User: A phenylalanine near the end of the target, an SMc04008-like domain-containing protein, lies against a tryptophan of an 83-residue minibinder.

The target: MTLPTKDQQTELEAAAFRRLVSHLRNRPDVQNIDLMNLAGFCRNCLSNWYLDAAKETGLDLTKDESREIVYGMPYDEWKARNQSEASTAQQQAFEENRPKE

The starting binder: GGPPTEEEKKENRRLLKEFRKALKAYDKKESDENMERVKEVIKQLAENPNFTAKQIGWRMMMYLDSDTLNELKKYAKELVAKR

Predicted structure:
């Protein structure tokens, strides 16, 4: 049994990322604050990581463009359709889920 | 130090609300004025012994690109170290 080559790993990682993003797009009921509380990252984090990679390769990608890649639409449109105000409980949980020392 | 008093908890919630407002404003419009406001609130948080640099950084992650996040985390760390 052999592990994937570097080129195969890149293709597999891209396919898995596309699947992750597609899955998140199908869950607009899951708010970014919920993701932060559960996993410590959210859709905006994914878009920032995509933007970081673009910068490292010299691509002139903007923050708004990286968000559109993750959300499948302009971010302000996604927020208007799907984002609710965080409840007091959600915000309190976010503040209480601080990193351990 | 022991657990925060109710007065300290109320002030902590106020500071965190101001932080969210400043971060959202900067995310919407990346102006020098909005960045200065974010830094002002970071300074207030760093002066508060109830907040570590990691806690300040945690709260910025969903608003900022990585370069800005790393720069502000360094700023917060330097301020906390002077405390």
């Amino acid at each position: 049994m052999t592990l994937p080559t570097k080129d195969q790993q890149t293709e597999l990682e891209a396919a898995a990322f596309r699947r992750l993003v597609s899955h998140l797009r199908n869950r607009p009921d899951v708010q970014n604050i919920d993701l932060m509380n559960l996993a410590g990252f959210c859709r905006n984090c994914l878009s920032n990581w995509y933007l970081d990679a673009a910068k490292e390769t010299g691509l002139d990608l903007t923050k708004d463009e990286s968000r559109e890649i993750v959300y499948g639409m302009p971010y302000d449109e996604w927020k208007a359709r799907n984002q609710s105000e965080a409840s007091t409980a959600q915000q309190q949980a976010f503040e209480e889920n601080r990193p351990k020392e | 130090g022991g657990p925060p008093t109710e007065e300290e908890k109320k002030e902590n919630r106020r500071l965190l609300k101001e932080f969210r407002k400043a971060l959202k404003a900067y995310d919407k419009k990346e102006s020098d004025e909005n960045m200065e406001r974010v830094k002002e609130v970071i300074k207030q948080l760093a002066e508060n012994p109830n907040f570590t640099a990691k806690q300040i950084g945690w709260r910025m992650m969903m608003y900022l690109d990585s370069d800005t996040l790393n720069e502000l985390k360094k700023y917060a760390k330097e301020l906390v170290a002077k405390r």

Each step mutates the baseline, the best binder so far. What are your answers based on?

Model: All structures and binding effects here are computed predictions, not experimental findings.

User: Should Arg20Gln with Trp58Val bind worse than the baseline?

Model: No, it is predicted to bind about the same. In helix 3, valine gives up tryptophan's packing against target Met36, Phe94, Asn97 and Pro99, only grazing Met36. In helix 1, Gln20 gains a hydrogen bond to target Gln91, which may compensate. Neither mutation is kept.

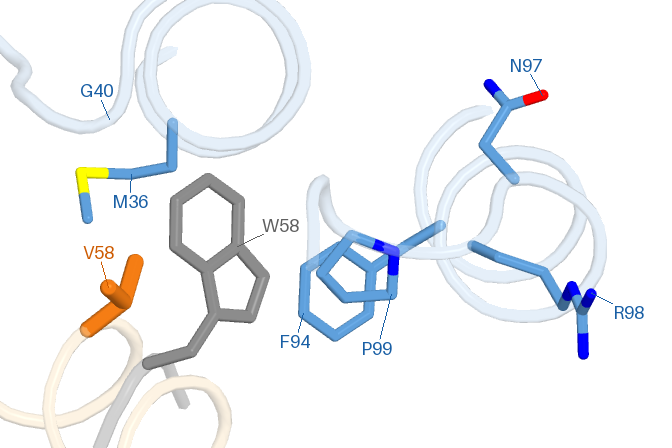
Trp58Val near target Met36, Phe94 and Pro99, with the old side chain gray, the new orange and target residues blue. Here and below, any dashes link polar atoms that lie close in one sampled model; a bond that most other predictions lack is treated as absent in the text.

User: Should I expect Lys54Gln with Leu69Ile to boost binding?

Model: Yes, a boost is predicted, and both enter the baseline. Lys54 rests against target Pro99, while Gln54 only brushes Pro99, Lys100 and Glu101. Neither residue at 69, in helix 4, makes steady contact. Binder Met62 gains contact with target Phe94, but the cause of the improvement is unclear.

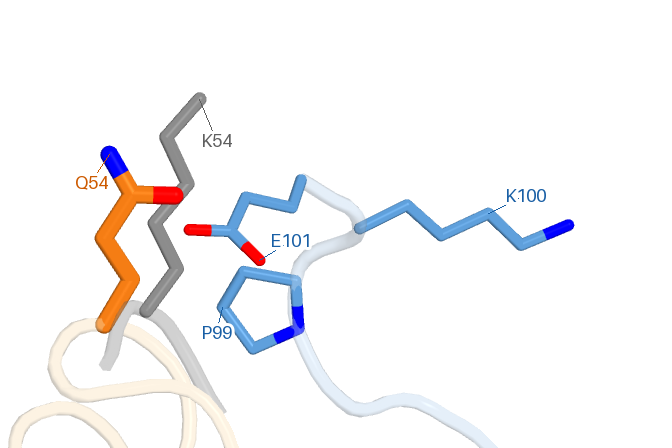
Lys54Gln beside target Pro99, Lys100 and Glu101.

User: What is the net effect of Phe51Glu with Gln55Tyr?

Model: A large predicted loss, with no reliable pose. Loop residue Phe51 has no steady target contact, whereas Gln55 lies against target Arg98. Tyrosine may crowd that spot, or glutamate may unsettle the binder's fold.

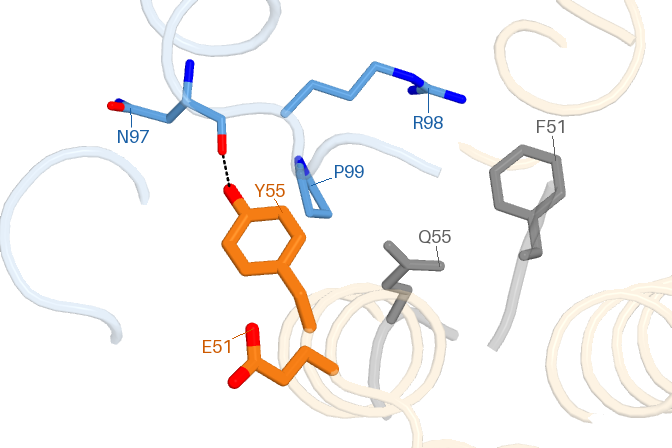
Gln55Tyr and Phe51Glu with target Asn97, Arg98 and Pro99.

User: Do Met62Ala and Asp67Glu make a better binder?

Model: No, a worse one in the predictions. Alanine keeps the backbone hydrogen bond to target Asn44 but loses methionine's packing against Asn32, Ile33, Met36, Cys42 and Phe94, probably leaving a hollow. In helix 4, Glu67 loses the salt bridge to target Lys55.

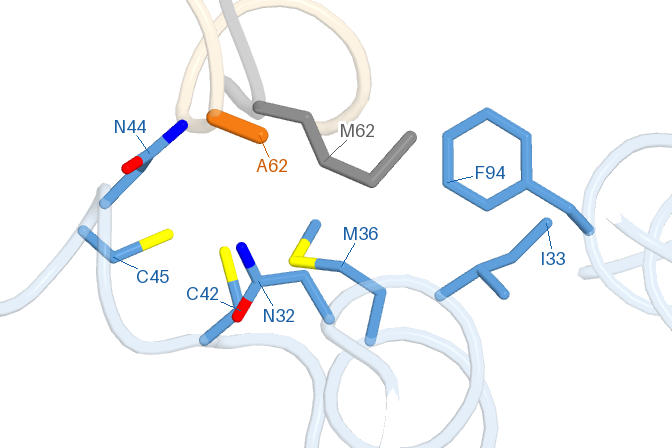
Met62Ala among target Ile33, Met36, Cys42 and Phe94.

User: How does Asp65Leu with Asp67Arg stack up against the baseline?

Model: Far behind it in the modelling, which cannot place it confidently. Both acids near target Lys55 disappear, including Asp67, its salt-bridge partner. Arginine there would plausibly repel the lysine.

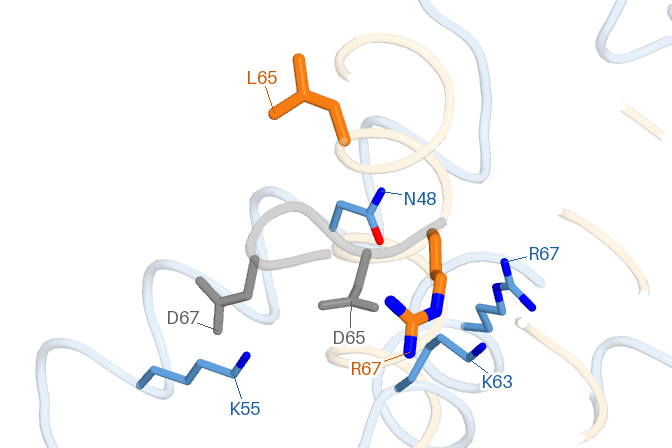
Asp65Leu and Asp67Arg laid onto the earlier pose, near target Lys55 and Lys63.

User: Would Asp27Asn with Trp58Phe tighten or loosen the grip?

Model: The predictions say loosen it. In helix 1, Asn27 turns salt bridges with target Lys63 and Arg67 into hydrogen bonds. Phe58 keeps most of tryptophan's contacts, so the lost charge is a plausible cause, though untested alone.

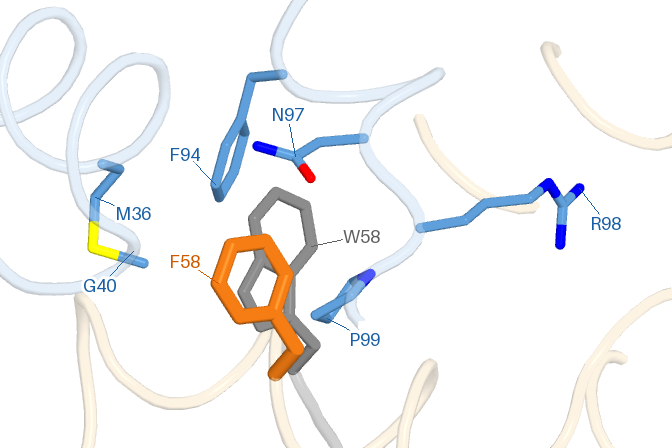
Trp58Phe among target Met36, Phe94, Asn97 and Pro99.

User: Should Asp27Tyr with Leu64Ala bind worse?

Model: Yes, it is expected to trail the baseline. Tyr27 loses both salt bridges, and binder Glu30 loses its own to target Lys63. Ala64 preserves the loop's backbone hydrogen bond to target Asn48. Again, this basic patch seems to prefer an acid.

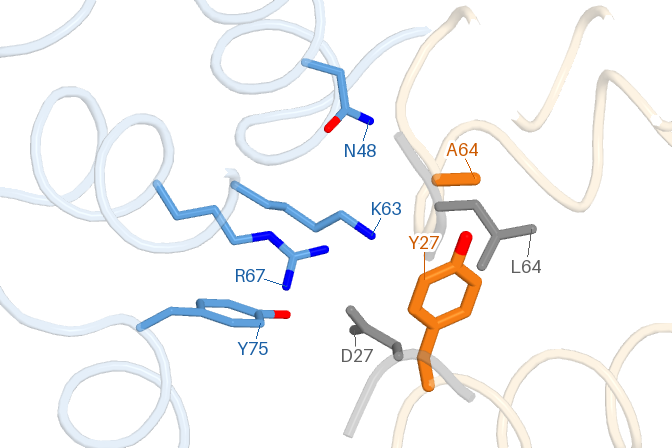
Asp27Tyr and Leu64Ala with target Asn48, Lys63 and Arg67.

User: Should I expect a boost from Glu30Lys with Trp58Arg?

Model: No, expect a decline, and the predicted pose is uncertain. Lysine replaces a loop acid that pairs with target Lys63, while arginine brings charge to the largely nonpolar surface of target Met36, Phe94 and Pro99. Either could hurt.

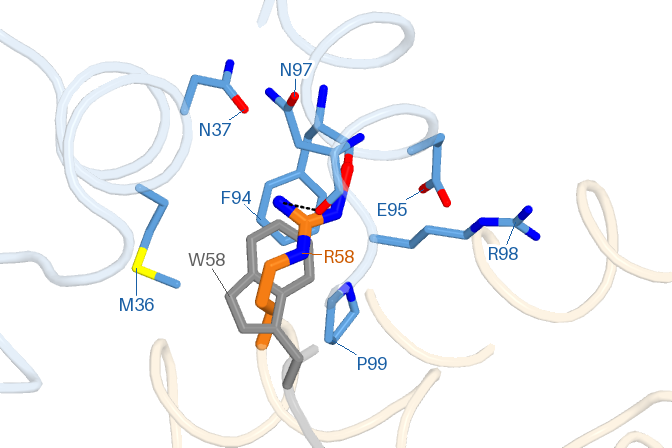
Trp58Arg near target Met36, Phe94 and Arg98.

User: What is the net effect of Leu64Ile with Ser66Phe?

Model: A large computed loss, without a dependable pose. Phenylalanine cannot replace Ser66's side-chain hydrogen bonding to target Asp52 and may be too bulky. Branched isoleucine might also disturb the backbone bond to target Asn48.

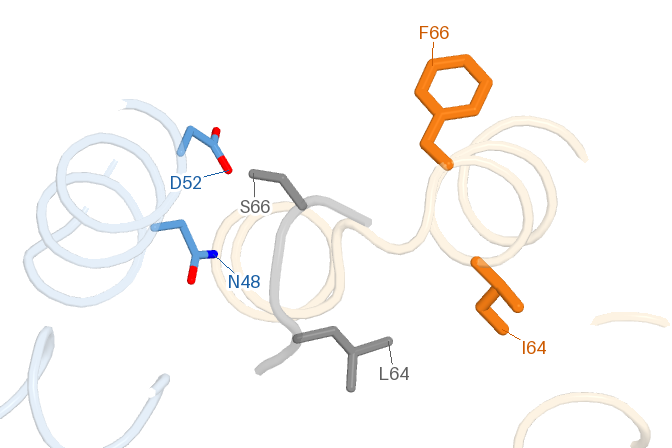
Ser66Phe and Leu64Ile laid onto the earlier pose, beside target Asn48 and Asp52.

User: Do Arg59Asp and Asp67Glu make a better binder?

Model: Yes, a far better one by prediction, and both join the baseline. In helix 3, Arg59 leans on target Phe94 but sits near the like-charged Arg98. Asp59 forms a salt bridge with Arg98, despite nearby target Glu95, which now pairs with binder Arg20. Glu67 simply keeps the bridge to target Lys55, so the charge reversal is the likelier, though unproven, cause.

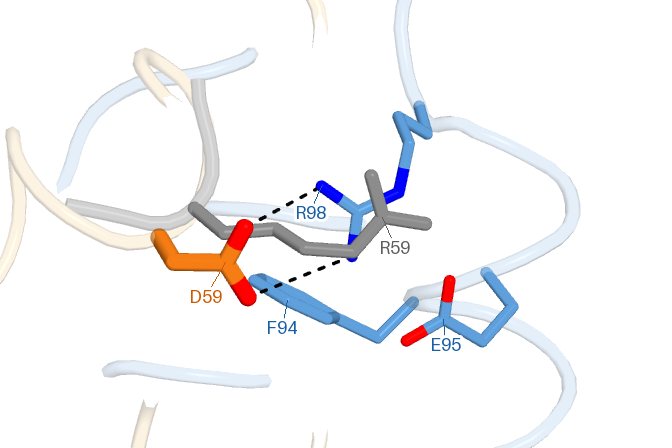
Arg59Asp beside target Phe94, Glu95 and Arg98.

User: How does Glu30Thr with Met62Phe stack up?

Model: Behind the baseline, as modelled. Thr30 loses the salt bridge to target Lys63. Phe62 shifts from target Met36 and Phe94 toward Asn32 and Asn44, suggesting that a rigid ring fits less well than flexible methionine.

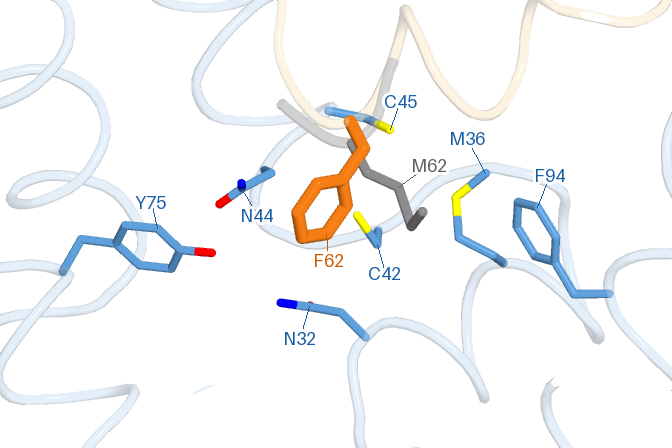
Met62Phe among target Asn32, Met36, Asn44 and Phe94.

User: Would Glu30Lys with Ile56Gln tighten or loosen the grip?

Model: Loosen it greatly, the predictions say, leaving no trustworthy pose. Lys30 again puts a positive charge by target Lys63. Ile56 hardly reaches target Arg98, so polar glutamine may instead disturb the packing of helix 3.

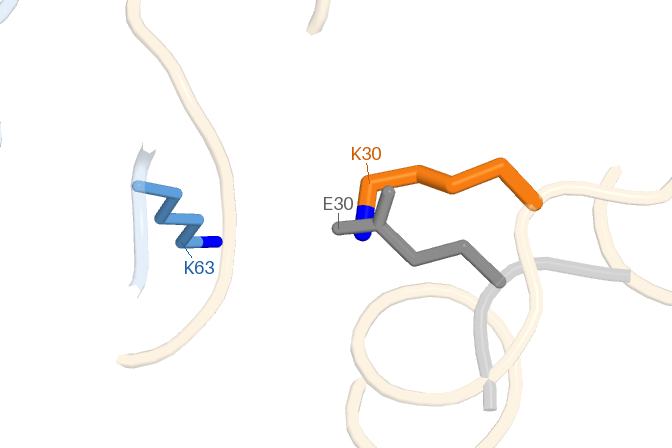
Glu30Lys beside target Lys63.

User: Should Asp59Asn with Tyr63His bind worse?

Model: Yes, far worse in the predictions. Neutral Asn59 settles against target Phe94 and gives up the Arg98 salt bridge. His63 loses the backbone hydrogen bond that Tyr63 makes to target Arg67. Both losses may contribute.

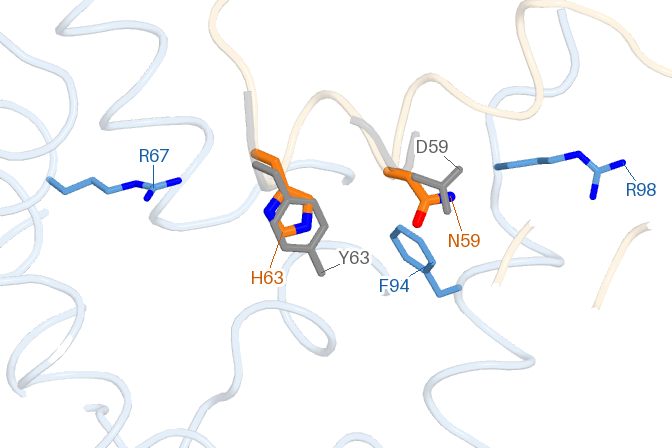
Tyr63His and Asp59Asn with target Arg67, Phe94 and Arg98.

User: Should Met61Ala with Leu64Tyr boost binding?

Model: No, a decline is predicted. Met61, in helix 3, nestles against target Met36, Phe41 and Cys45, whereas alanine only skims Cys45 and Asn48. Tyr64 keeps the backbone bond to target Asn48, so lost nonpolar contact is the likelier explanation.

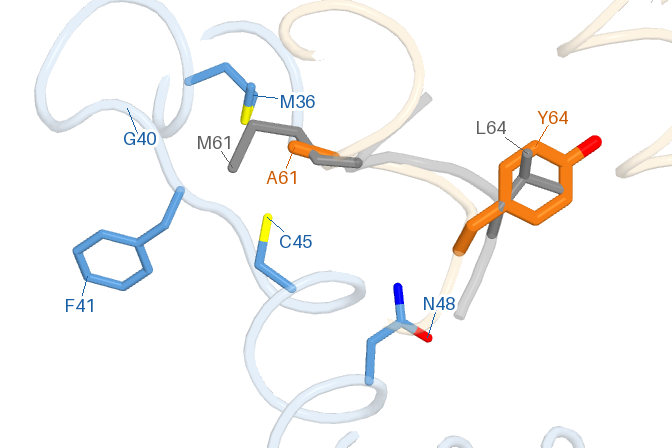
Met61Ala and Leu64Tyr with target Met36, Phe41, Cys45 and Asn48.

User: What is the net effect of Glu30Tyr with Ser66Glu?

Model: A predicted net loss. Tyr30 lies against target Lys63 but cannot form a salt bridge. Glu66 hydrogen-bonds to target Asp52 through the backbone, yet brings negative charge close to Asp52 and Glu56, probably causing repulsion.

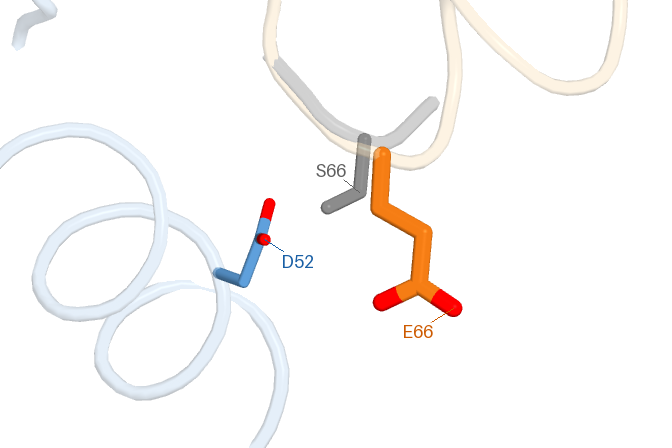
Ser66Glu beside target Asp52.

User: Do Gly57Ala and Glu67Asp make a better binder?

Model: Yes, according to the predictions, and both are kept. Restored Asp67 still bridges to target Lys55. Neither residue at 57 steadily touches the target, but alanine may stiffen helix 3, where Gln54 and Gln55 gain contacts with target Arg98 and Pro99.

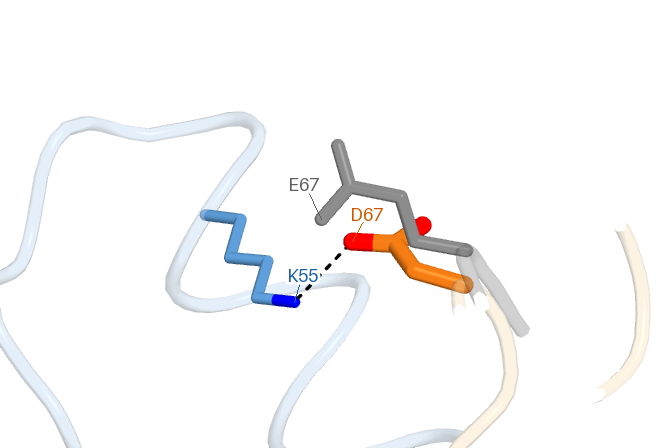
Glu67Asp beside target Lys55.

User: How does Asp59Glu with Met62Pro stack up?

Model: Far behind, by prediction. Glu59 retains the salt bridge to target Arg98, though binder Leu16 and Gln55 lose contacts with that arginine. Pro62 keeps target Met36 and Asn44 but loses Ile33 and Phe94, and may distort helix 3.

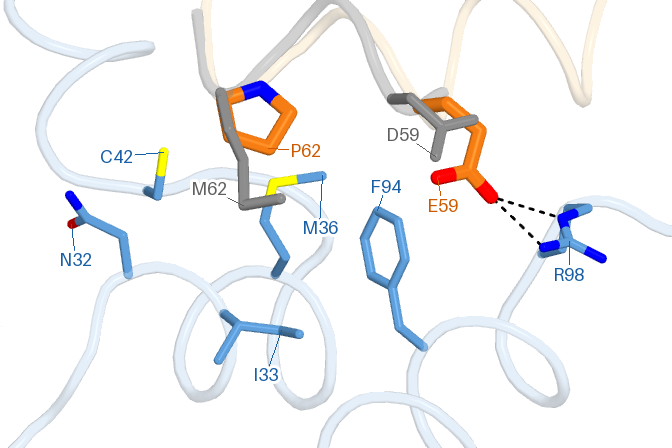
Met62Pro and Asp59Glu with target Ile33, Met36, Phe94 and Arg98.

User: Would Thr52Ser with Met62Pro tighten or loosen the grip?

Model: Loosen it, as modelled. Proline sheds the same contacts, and Ser52, a loop residue lacking threonine's methyl, largely lets go of target Glu101. Two losses sharing proline cast suspicion on it.

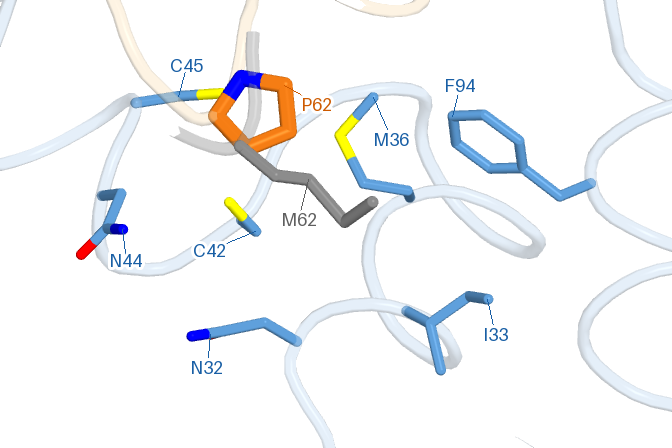
Met62Pro among target Ile33, Met36, Asn44 and Phe94.

User: Which design comes out best, and what does this target want?

Model: The best carries Lys54Gln, Gly57Ala, Arg59Asp and Leu69Ile. It is predicted to bind far better than the start, with a confidently modelled interface.

Its sequence: GGPPTEEEKKENRRLLKEFRKALKAYDKKESDENMERVKEVIKQLAENPNFTAQQIAWDMMMYLDSDTINELKKYAKELVAKR

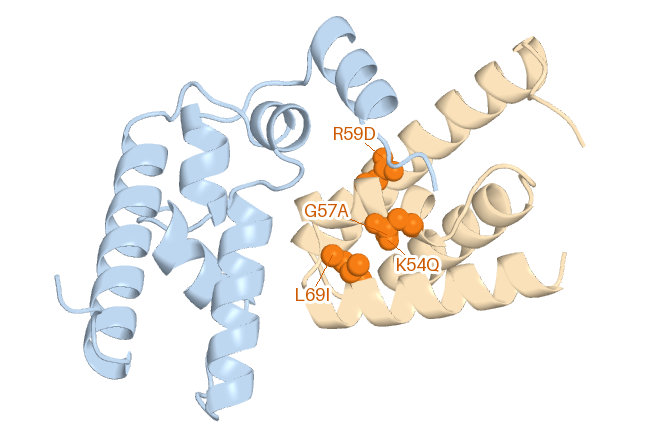
The final complex, target pale blue and binder pale orange, with side chains that differ from the start as orange spheres.

The predictions favor a nonpolar center, with binder Met61 and Met62 against target Met36 and its neighbors. Trp58 covers target Phe94 and Pro99, although valine there comes out level when paired with Gln20.

Around that center, they favor acids facing the target's basic residues: Asp27 and Glu30 at Lys63, Asp27 also at Arg67, Asp59 at Arg98, and Asp67 at Lys55. Small, polar Ser66 suits target Asp52, while Gln54, Gln55 and Ala57 suit the helix beside the target's tail.

Since mutations come in pairs, individual effects remain inferences, but the predictions argue against removing or reversing those acids, shrinking either methionine, placing a ring or proline at 62, and adding bulk or negative charge at 66.